Tuning a nanobody against a DUF1364 protein, one substitution at a time

The target is a DUF1364 domain-containing protein from Pseudomonadota, possibly just one domain of it, and the binder is a nanobody (VHH). Every structure and effect on binding here is a prediction, presumably a reasonable guess, and none is a measurement.

Target sequence: MTDLRKLARGQPCQLRLPGICNHDNETTVLAHVKAGWCGSSKPPDICGIWMCSNCHDVFDGRRYSEYSRTELDAEALRALTQQLVWYVRHGVVRW

Starting nanobody: QVQLVESGGGLVQAGDSLRLSCAASGRTEDIFTIAWFRQAPGKEREFVAAITWFTRIKYYADSVRGRFTISKDNAKNTVNLRMNSLKSEDTAIYYCAADDGGGSGGLRPDDGYDYWGQGTQVTVSS

Predicted starting complex, target first:
């Protein structure tokens, strides 16, 4: 199985929030989406999105933005579905 | 791979409204965000408003918030900017731009946008 955290290095941010995204691929990490996960549990790496540092901070609530939680989660859902299809198309995930 | 064409510019009086349109064609499935920028004579191009292509989340510069509304017509691949309560400082060439994920990591707001329209002039007389 491909190391999905390593794969995220250098990739374009998939969240790309207007006014927040720095478009700096060097800051990209695999950011985990915690929908459906509680407490200290960490979602599996397949539940992650490539995010630049700015988008990651906003999404995780470490940095203020004008985006509501509902808006952030909607954009994360879009990004996650596109990310999953990308993985299959590029042979990273077999199914 | 994306083509953008602006329309709807013109000469109006302060306090009037105007509606700009940006028609997108080509590989529109690759678009993340459409944004409007503007450039007044002798000034740098500045961000105005953006809308995300699929989820239609909207973002506005402080100078236009409450006066301008960005929207997208899903059936027509067209993004609209309704500009109300226009002021003389809104006079500029307005450009639409598309972020398809290929933008550079530059520090300017427009560095994230690879595709640009030709621009449409908006002139607000007092």
């Amino acid at each position: 199985m491909t190391d999905l955290r390593k794969l995220a290095r250098g990739q374009p941010c998939q969240l790309r929030l207007p006014g927040i995204c720095n478009h700096d691929n060097e800051t990209t990490v695999l950011a985990h989406v915690k929908a459906g996960w509680c407490g200290s549990s960490k979602p599996p790496d397949i539940c992650g999105i490539w995010m630049c540092s700015n988008c990651h901070d906003v999404f995780d609530g470490r940095r203020y933005s004008e985006y509501s939680r509902t808006e952030l989660d909607a954009e994360a859902l879009r990004a996650l579905t596109q990310q999953l299809v990308w993985y299959v198309r590029h042979g990273v995930v077999r199914w | 791979q994306v083509q953008l064409v602006e329309s709807g510019g013109g000469l109006v009086q302060a306090g009037d409204s105007l509606r700009l349109s940006c028609a997108a064609s080509g590989r529109t499935e690759d678009i993340f965000t459409i944004a409007w920028f503007r450039q007044a004579p002798g000034k740098e191009r500045e961000f105005v408003a953006a809308i995300t292509w699929f989820t239609r989340i909207k973002y506005y510069a402080d100078s236009v918030r409450g006066r301008f509304t960005i929207s997208k017509d899903n059936a027509k691949n067209t993004v609209n900017l309704r500009m109300n309560s226009l002021k003389s400082e809104d006079t500029a060439i307005y450009y639409c731009a598309a972020d398809d994920g290929g933008g550079s990591g530059g520090l300017r707001p427009d560095d994230g946008y690879d595709y640009w329209g030709q621009g449409t002039q908006v002139t607000v007389s007092s």

Numbering runs sequentially along each chain, not by an antibody scheme.

The starting design sits across a target helix and its neighbouring loops, with CDR2 making most of the contact. The binder's Ala50, Thr52 and Tyr59 gather around the target's Pro18, while Phe54, Thr55 and Ile57 lie along the helix carrying the target's Glu71, Ala74, Glu75 and Arg78. Phe32 in CDR1 rests against the target's Arg16 and Arg78. In CDR3, Asp99 forms a salt bridge with that same Arg16, and Gly105 makes a backbone-to-backbone hydrogen bond with the target's His23. From the framework, Arg65 pairs with the target's Glu66, with the binder's like-charged Asp62 close by.

Each variant is compared with the working design, meaning the best one so far. Substitutions are always in the nanobody.

Variant 1 is T55N. Thr55 in CDR2 leans on the target's Ala74 and hydrogen-bonds to Glu75. I'd call T55N a predicted winner for binding, and it becomes the working design. Asn55 keeps those interactions, adds a hydrogen bond to the Ala74 backbone and packs against Glu75. The binder's Thr52 also gains a hydrogen bond to Glu75, and Ile57 now touches it. The amide probably reaches polar groups that the shorter threonine cannot, settling CDR2 against the helix.

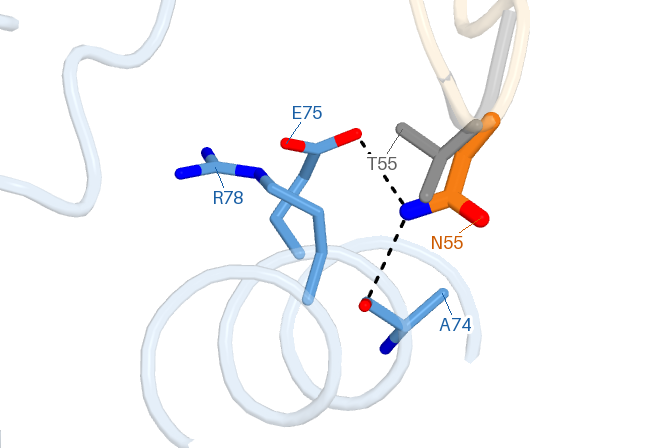
T55N beside the target's Ala74, Glu75 and Arg78, with the old side chain gray, the new one orange and target residues blue. Here and below, any dashes link polar atoms that lie close in one sampled model; the text counts only contacts that most of the models share.

Variant 2 is T52H. Thr52 in CDR2 fits against the target's Pro18 and Glu75 and hydrogen-bonds to the latter. This variant is predicted to associate far less readily than the working design. No reliable bound arrangement emerges, so there are no new contacts to read. My guess is that an imidazole ring is too bulky for the space.

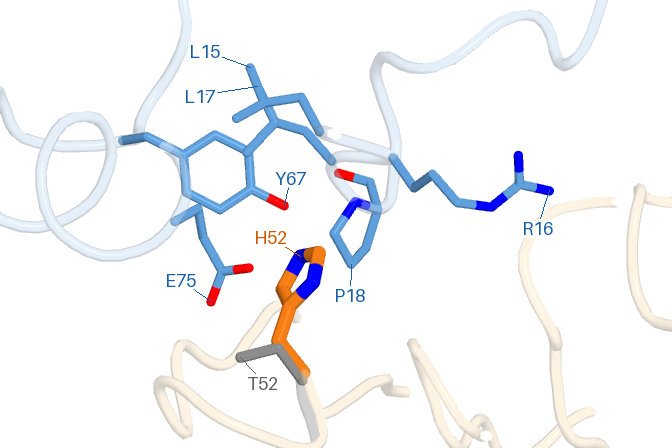
T52H laid onto the earlier design's pose, near the target's Arg16, Pro18, Tyr67 and Glu75.

Variant 3, T52D, replaces the same threonine between the target's Pro18 and Glu75. It is likely a major setback for predicted binding. Again the nanobody cannot be placed with confidence. Aspartate is close to threonine in size, but it would bring a negative charge up to Glu75 and remove the hydroxyl that bonds to it.

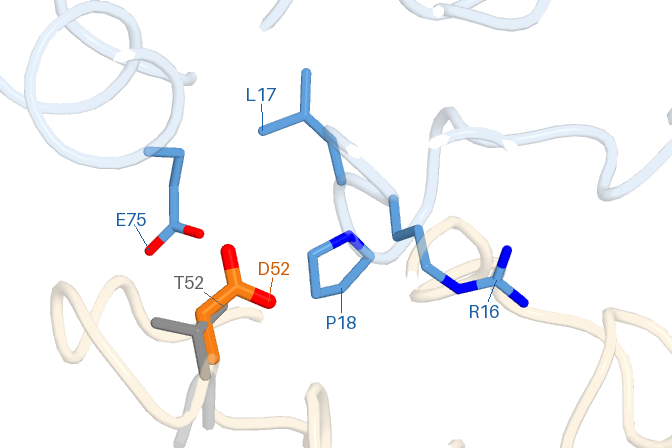
T52D laid onto the earlier design's pose, with the target's Arg16, Leu17, Pro18 and Glu75.

Variant 4 is D100A. Asp100 in CDR3 has no consistent contact with the target. The variant shows better predicted binding, so the working design now carries T55N and D100A. Ala100 makes no lasting contact either, and the binder's Phe32 loses a contact with the target's Gln14. The contacts don't explain the gain, though removing a charge could affect how CDR3 folds.

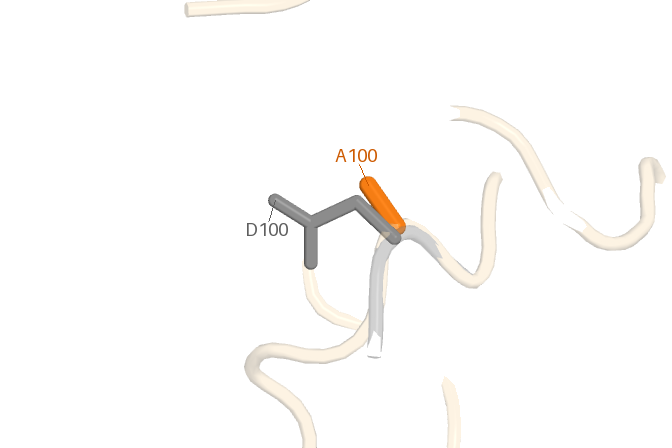
D100A, with no target residue close enough to be drawn.

Variant 5 is T52S, which takes just a methyl group off the threonine touching the target's Pro18 and Glu75. It is predicted to bind much worse. Ser52 still hydrogen-bonds to Glu75 but no longer packs against either residue. The binder's Ala50 also loses Pro18, while Thr33 comes into contact with it. The hydroxyl alone seems insufficient, and the methyl probably supplies the close fit against the proline ring.

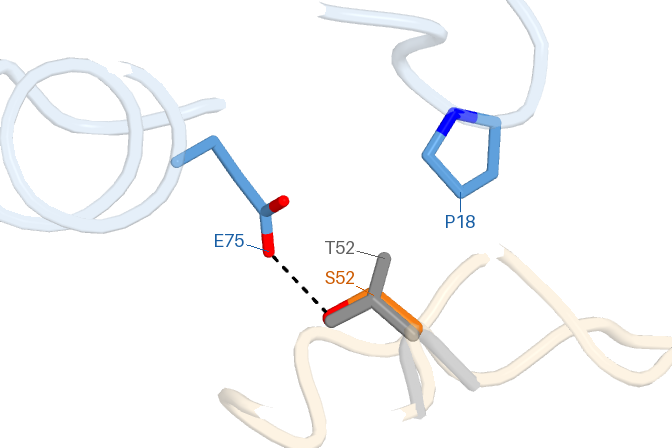
T52S with the target's Pro18 and Glu75.

Variant 6 is F32S. Phe32 in CDR1 lies against the target's Arg16 and Arg78. I'd call F32S a heavy loser for predicted binding. Ser32 reaches only Arg78. The backbone of the binder's Glu29 and Asp30 now hydrogen-bonds to the target's Gln82, but the binder's Arg27 ends up near the target's like-charged Arg89, and the Arg65 salt bridge to the target's Glu66 is gone. An aromatic face suits arginine's flat, charged end, and losing it seems to let the nanobody shift.

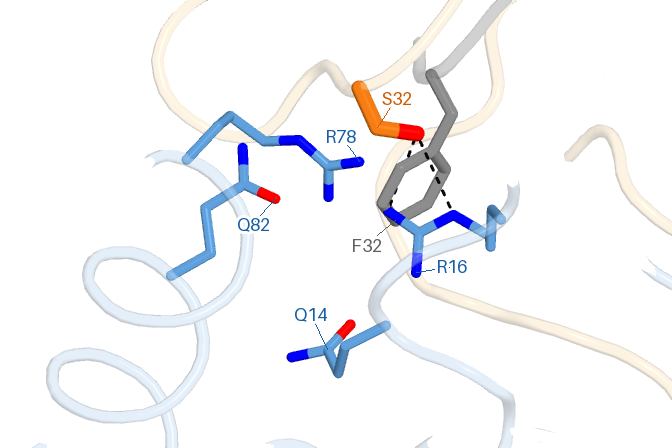
F32S among the target's Gln14, Arg16, Arg78 and Gln82.

Variant 7 is T52K, again at the threonine that meets the target's Pro18 and bonds to Glu75. The prediction has it associating far less readily than the working design. No trustworthy pose is found. A positive charge next to Glu75 sounds attractive, but lysine is long and probably cannot fit. With histidine, aspartate and serine also faring badly, the site appears to need both threonine's shape and its hydroxyl.

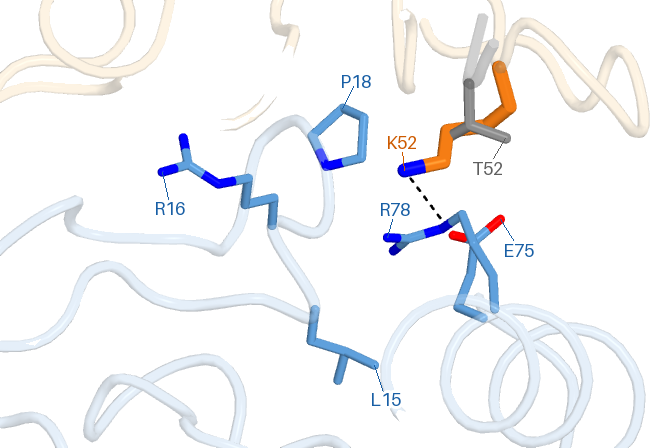
T52K with the target's Leu15, Arg16, Pro18, Glu75 and Arg78.

Variant 8 is S104V. Ser104 in CDR3 only grazes the target's His23. The substitution is likely a large setback for computed binding. Val104 grazes His23 in the same way, so the contacts offer no explanation. Possibly a branched, nonpolar residue disturbs this glycine-rich loop, right beside the backbone hydrogen bond made by the binder's Gly105.

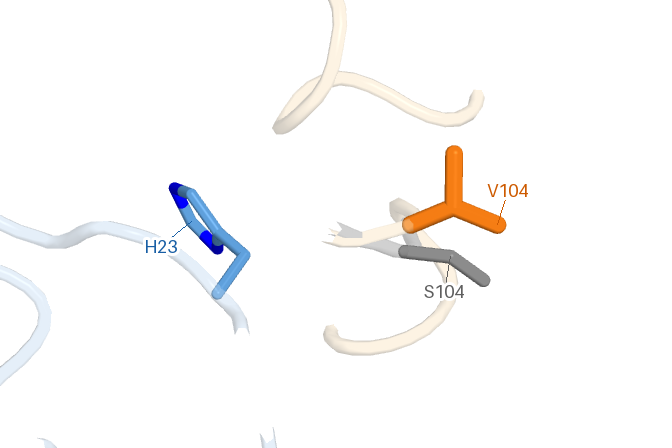
S104V next to the target's His23.

Variant 9 is Y59G. In the working design, Tyr59 of CDR2 spreads across the target's Pro18, Gly19, Glu66 and Tyr67. The variant shows far poorer predicted binding. It has no dependable bound pose. Glycine removes a broad ring that bridges separate target loops and also loosens the backbone, and either could account for the loss.

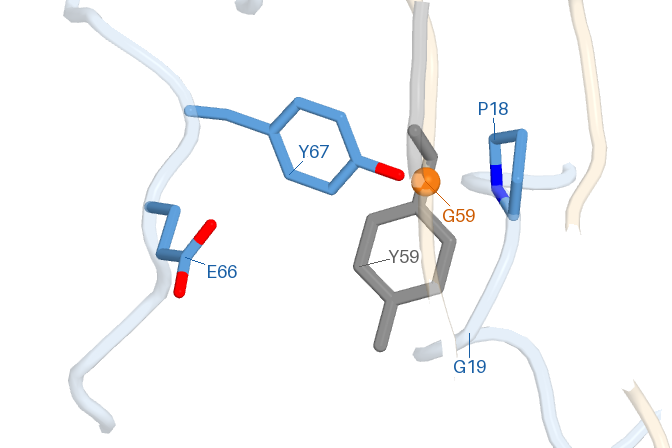
Y59G with the target's Pro18, Gly19, Glu66 and Tyr67.

Variant 10 is F32L, replacing the ring that rests on the target's Arg16 and Arg78. It is predicted to bind worse. Leu32 holds on to Arg78 but loses Arg16, against which the binder's Asp99 now packs. The drop is smaller than with serine, suggesting that nonpolar bulk does part of the job and a flat aromatic face does more.

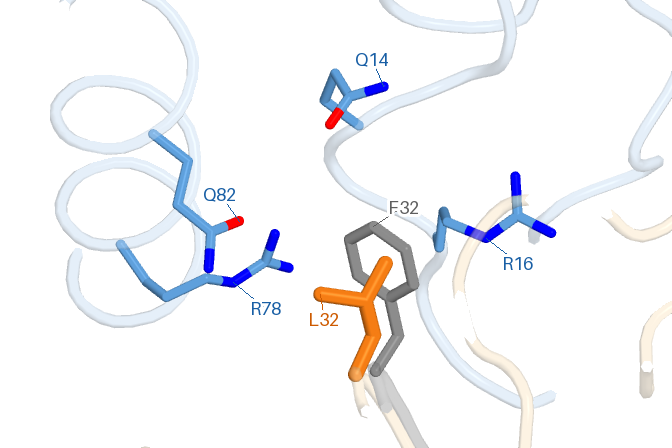
F32L among the target's Gln14, Arg16, Arg78 and Gln82.

Variant 11 is N55G. Asn55 in CDR2 sits against the target's Ala74 and Glu75 and hydrogen-bonds to both. I'd call N55G a loser for predicted binding, by a wide margin. The complex cannot be modelled confidently. Threonine and asparagine both offer Glu75 a hydrogen-bonding side chain, and glycine presumably leaves this part of the loop unanchored.

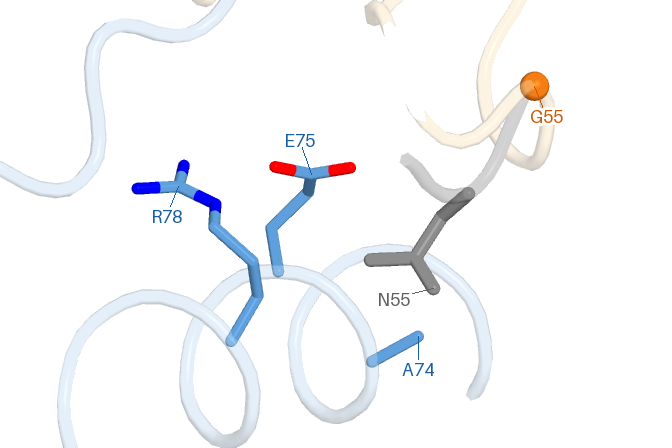
N55G laid onto the earlier design's pose, with the target's Ala74, Glu75 and Arg78.

Variant 12 is T33S. Thr33 in CDR1 lightly brushes the target's Arg16 and Pro18. This variant is predicted to associate more readily, and T33S joins T55N and D100A in the working design. Ser33 brushes only Pro18 and forms no new interaction, so the reason is unclear. Dropping the methyl may ease crowding near the proline.

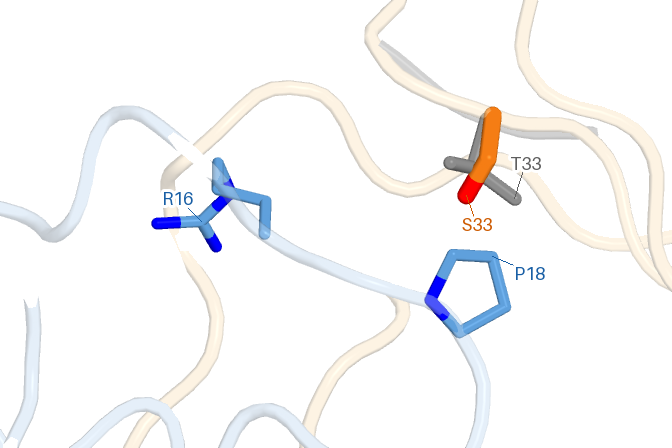
T33S with the target's Arg16 and Pro18.

Variant 13 is S104K, at the CDR3 serine that just reaches the target's His23. It is likely a wash for predicted binding, and the working design keeps Ser104. Lys104 has the same marginal contact. Length alone is therefore unlikely to be valine's problem, which may lie in its branching or lack of polarity.

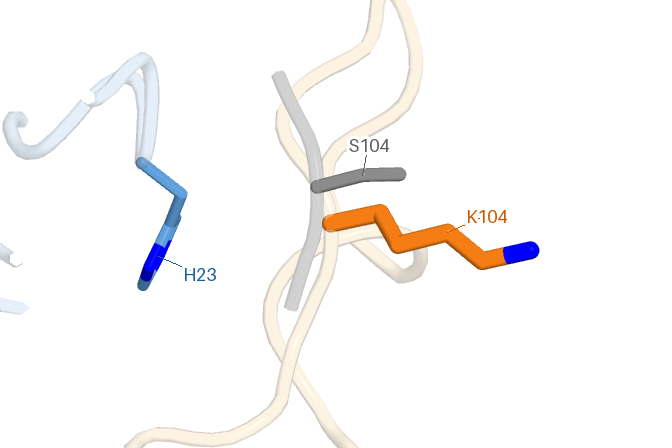
S104K next to the target's His23.

Variant 14 is I57L. Ile57 in CDR2 nestles against the target's Tyr67, Glu71 and Glu75. The variant shows essentially unchanged predicted binding, so Ile57 stays. Leu57 touches the same residues. This spot seems to accept a medium-sized aliphatic side chain wherever its branch falls.

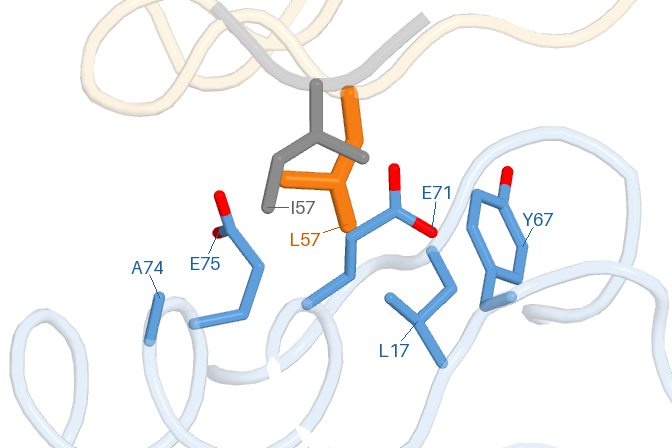
I57L with the target's Leu17, Tyr67, Glu71, Ala74 and Glu75.

Variant 15 is N55G again, now alongside Ser33, removing the amide that bonds to the target's Glu75 and Ala74 backbone. It is predicted to bind far worse. Once more there is no credible pose, so the apparent need for a side chain here holds in both backgrounds.

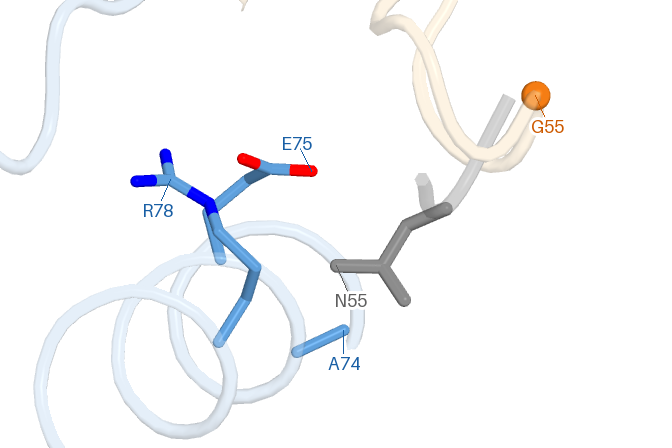
N55G in the Ser33 background, laid onto the earlier design's pose with the target's Ala74, Glu75 and Arg78.

Variant 16 is F32W, enlarging the ring that spans the target's Arg16 and Arg78. I'd call F32W a big loser for predicted binding. Trp32 keeps Arg16 but loses Arg78, the reverse of leucine. Being aromatic is apparently not enough, and the larger ring may be unable to meet both arginines at once.

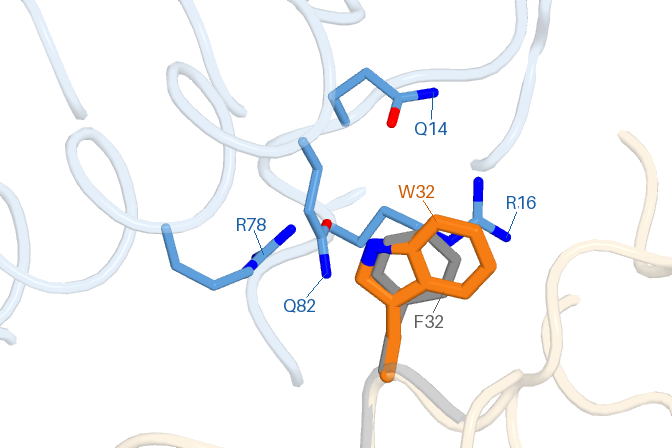
F32W among the target's Gln14, Arg16, Arg78 and Gln82.

Variant 17 is F32Q, putting an amide where the ring contacts the target's Arg16 and Arg78. It is expected to associate less readily than the working design. Gln32 hydrogen-bonds to the target's Arg78 and Gln82, and the binder's Arg65 now packs against the target's Glu66. The new bonds don't seem to repay the lost ring. None of the replacements tried here engages both arginines.

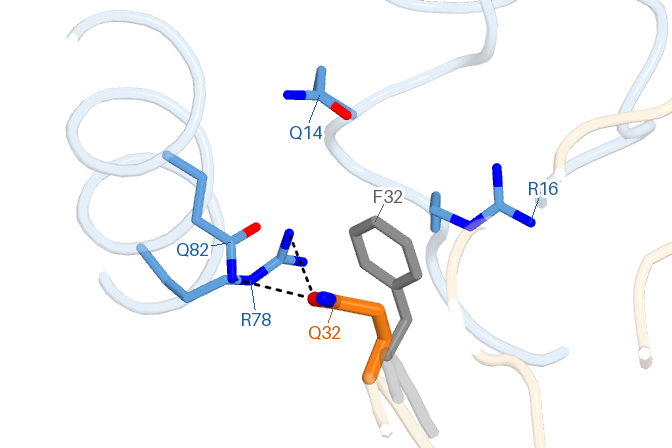
F32Q among the target's Gln14, Arg16, Arg78 and Gln82.

The best design overall is variant 12, carrying T33S, T55N and D100A. It is predicted to bind far better than the start, with a confidently modelled interface.

Final nanobody: QVQLVESGGGLVQAGDSLRLSCAASGRTEDIFSIAWFRQAPGKEREFVAAITWFNRIKYYADSVRGRFTISKDNAKNTVNLRMNSLKSEDTAIYYCAADAGGGSGGLRPDDGYDYWGQGTQVTVSS

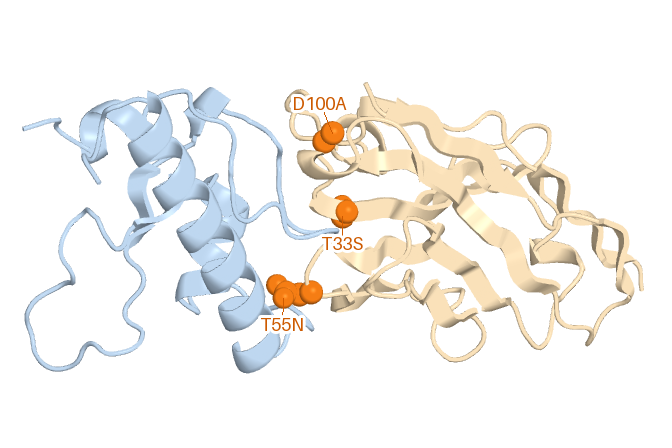
The whole final complex, with the target pale blue, the binder pale orange and the side chains that differ from the start as orange spheres.

The predictions favor a binder that fits closely around the target's Pro18 and offers neutral hydrogen-bond donors to its Glu75. In this nanobody, that means threonine at 52, asparagine at 55, the broad tyrosine ring at 59, and isoleucine or leucine at 57. The target's Arg16 and Arg78 are best served by phenylalanine at 32. Serine at 33 and alanine at 100 are also favored, for reasons the contacts don't reveal. The binder's Ala50, Phe54, Arg65, Asp99 and Gly105 keep their contacts, but their importance is untested.

The predictions argue against bulk, charge or loss of the methyl at 52, glycine at 55 or 59, and valine at 104, where lysine is tolerated. At 32, they disfavor trading phenylalanine for a side chain that reaches only one of the target's arginines, even if it adds hydrogen bonds.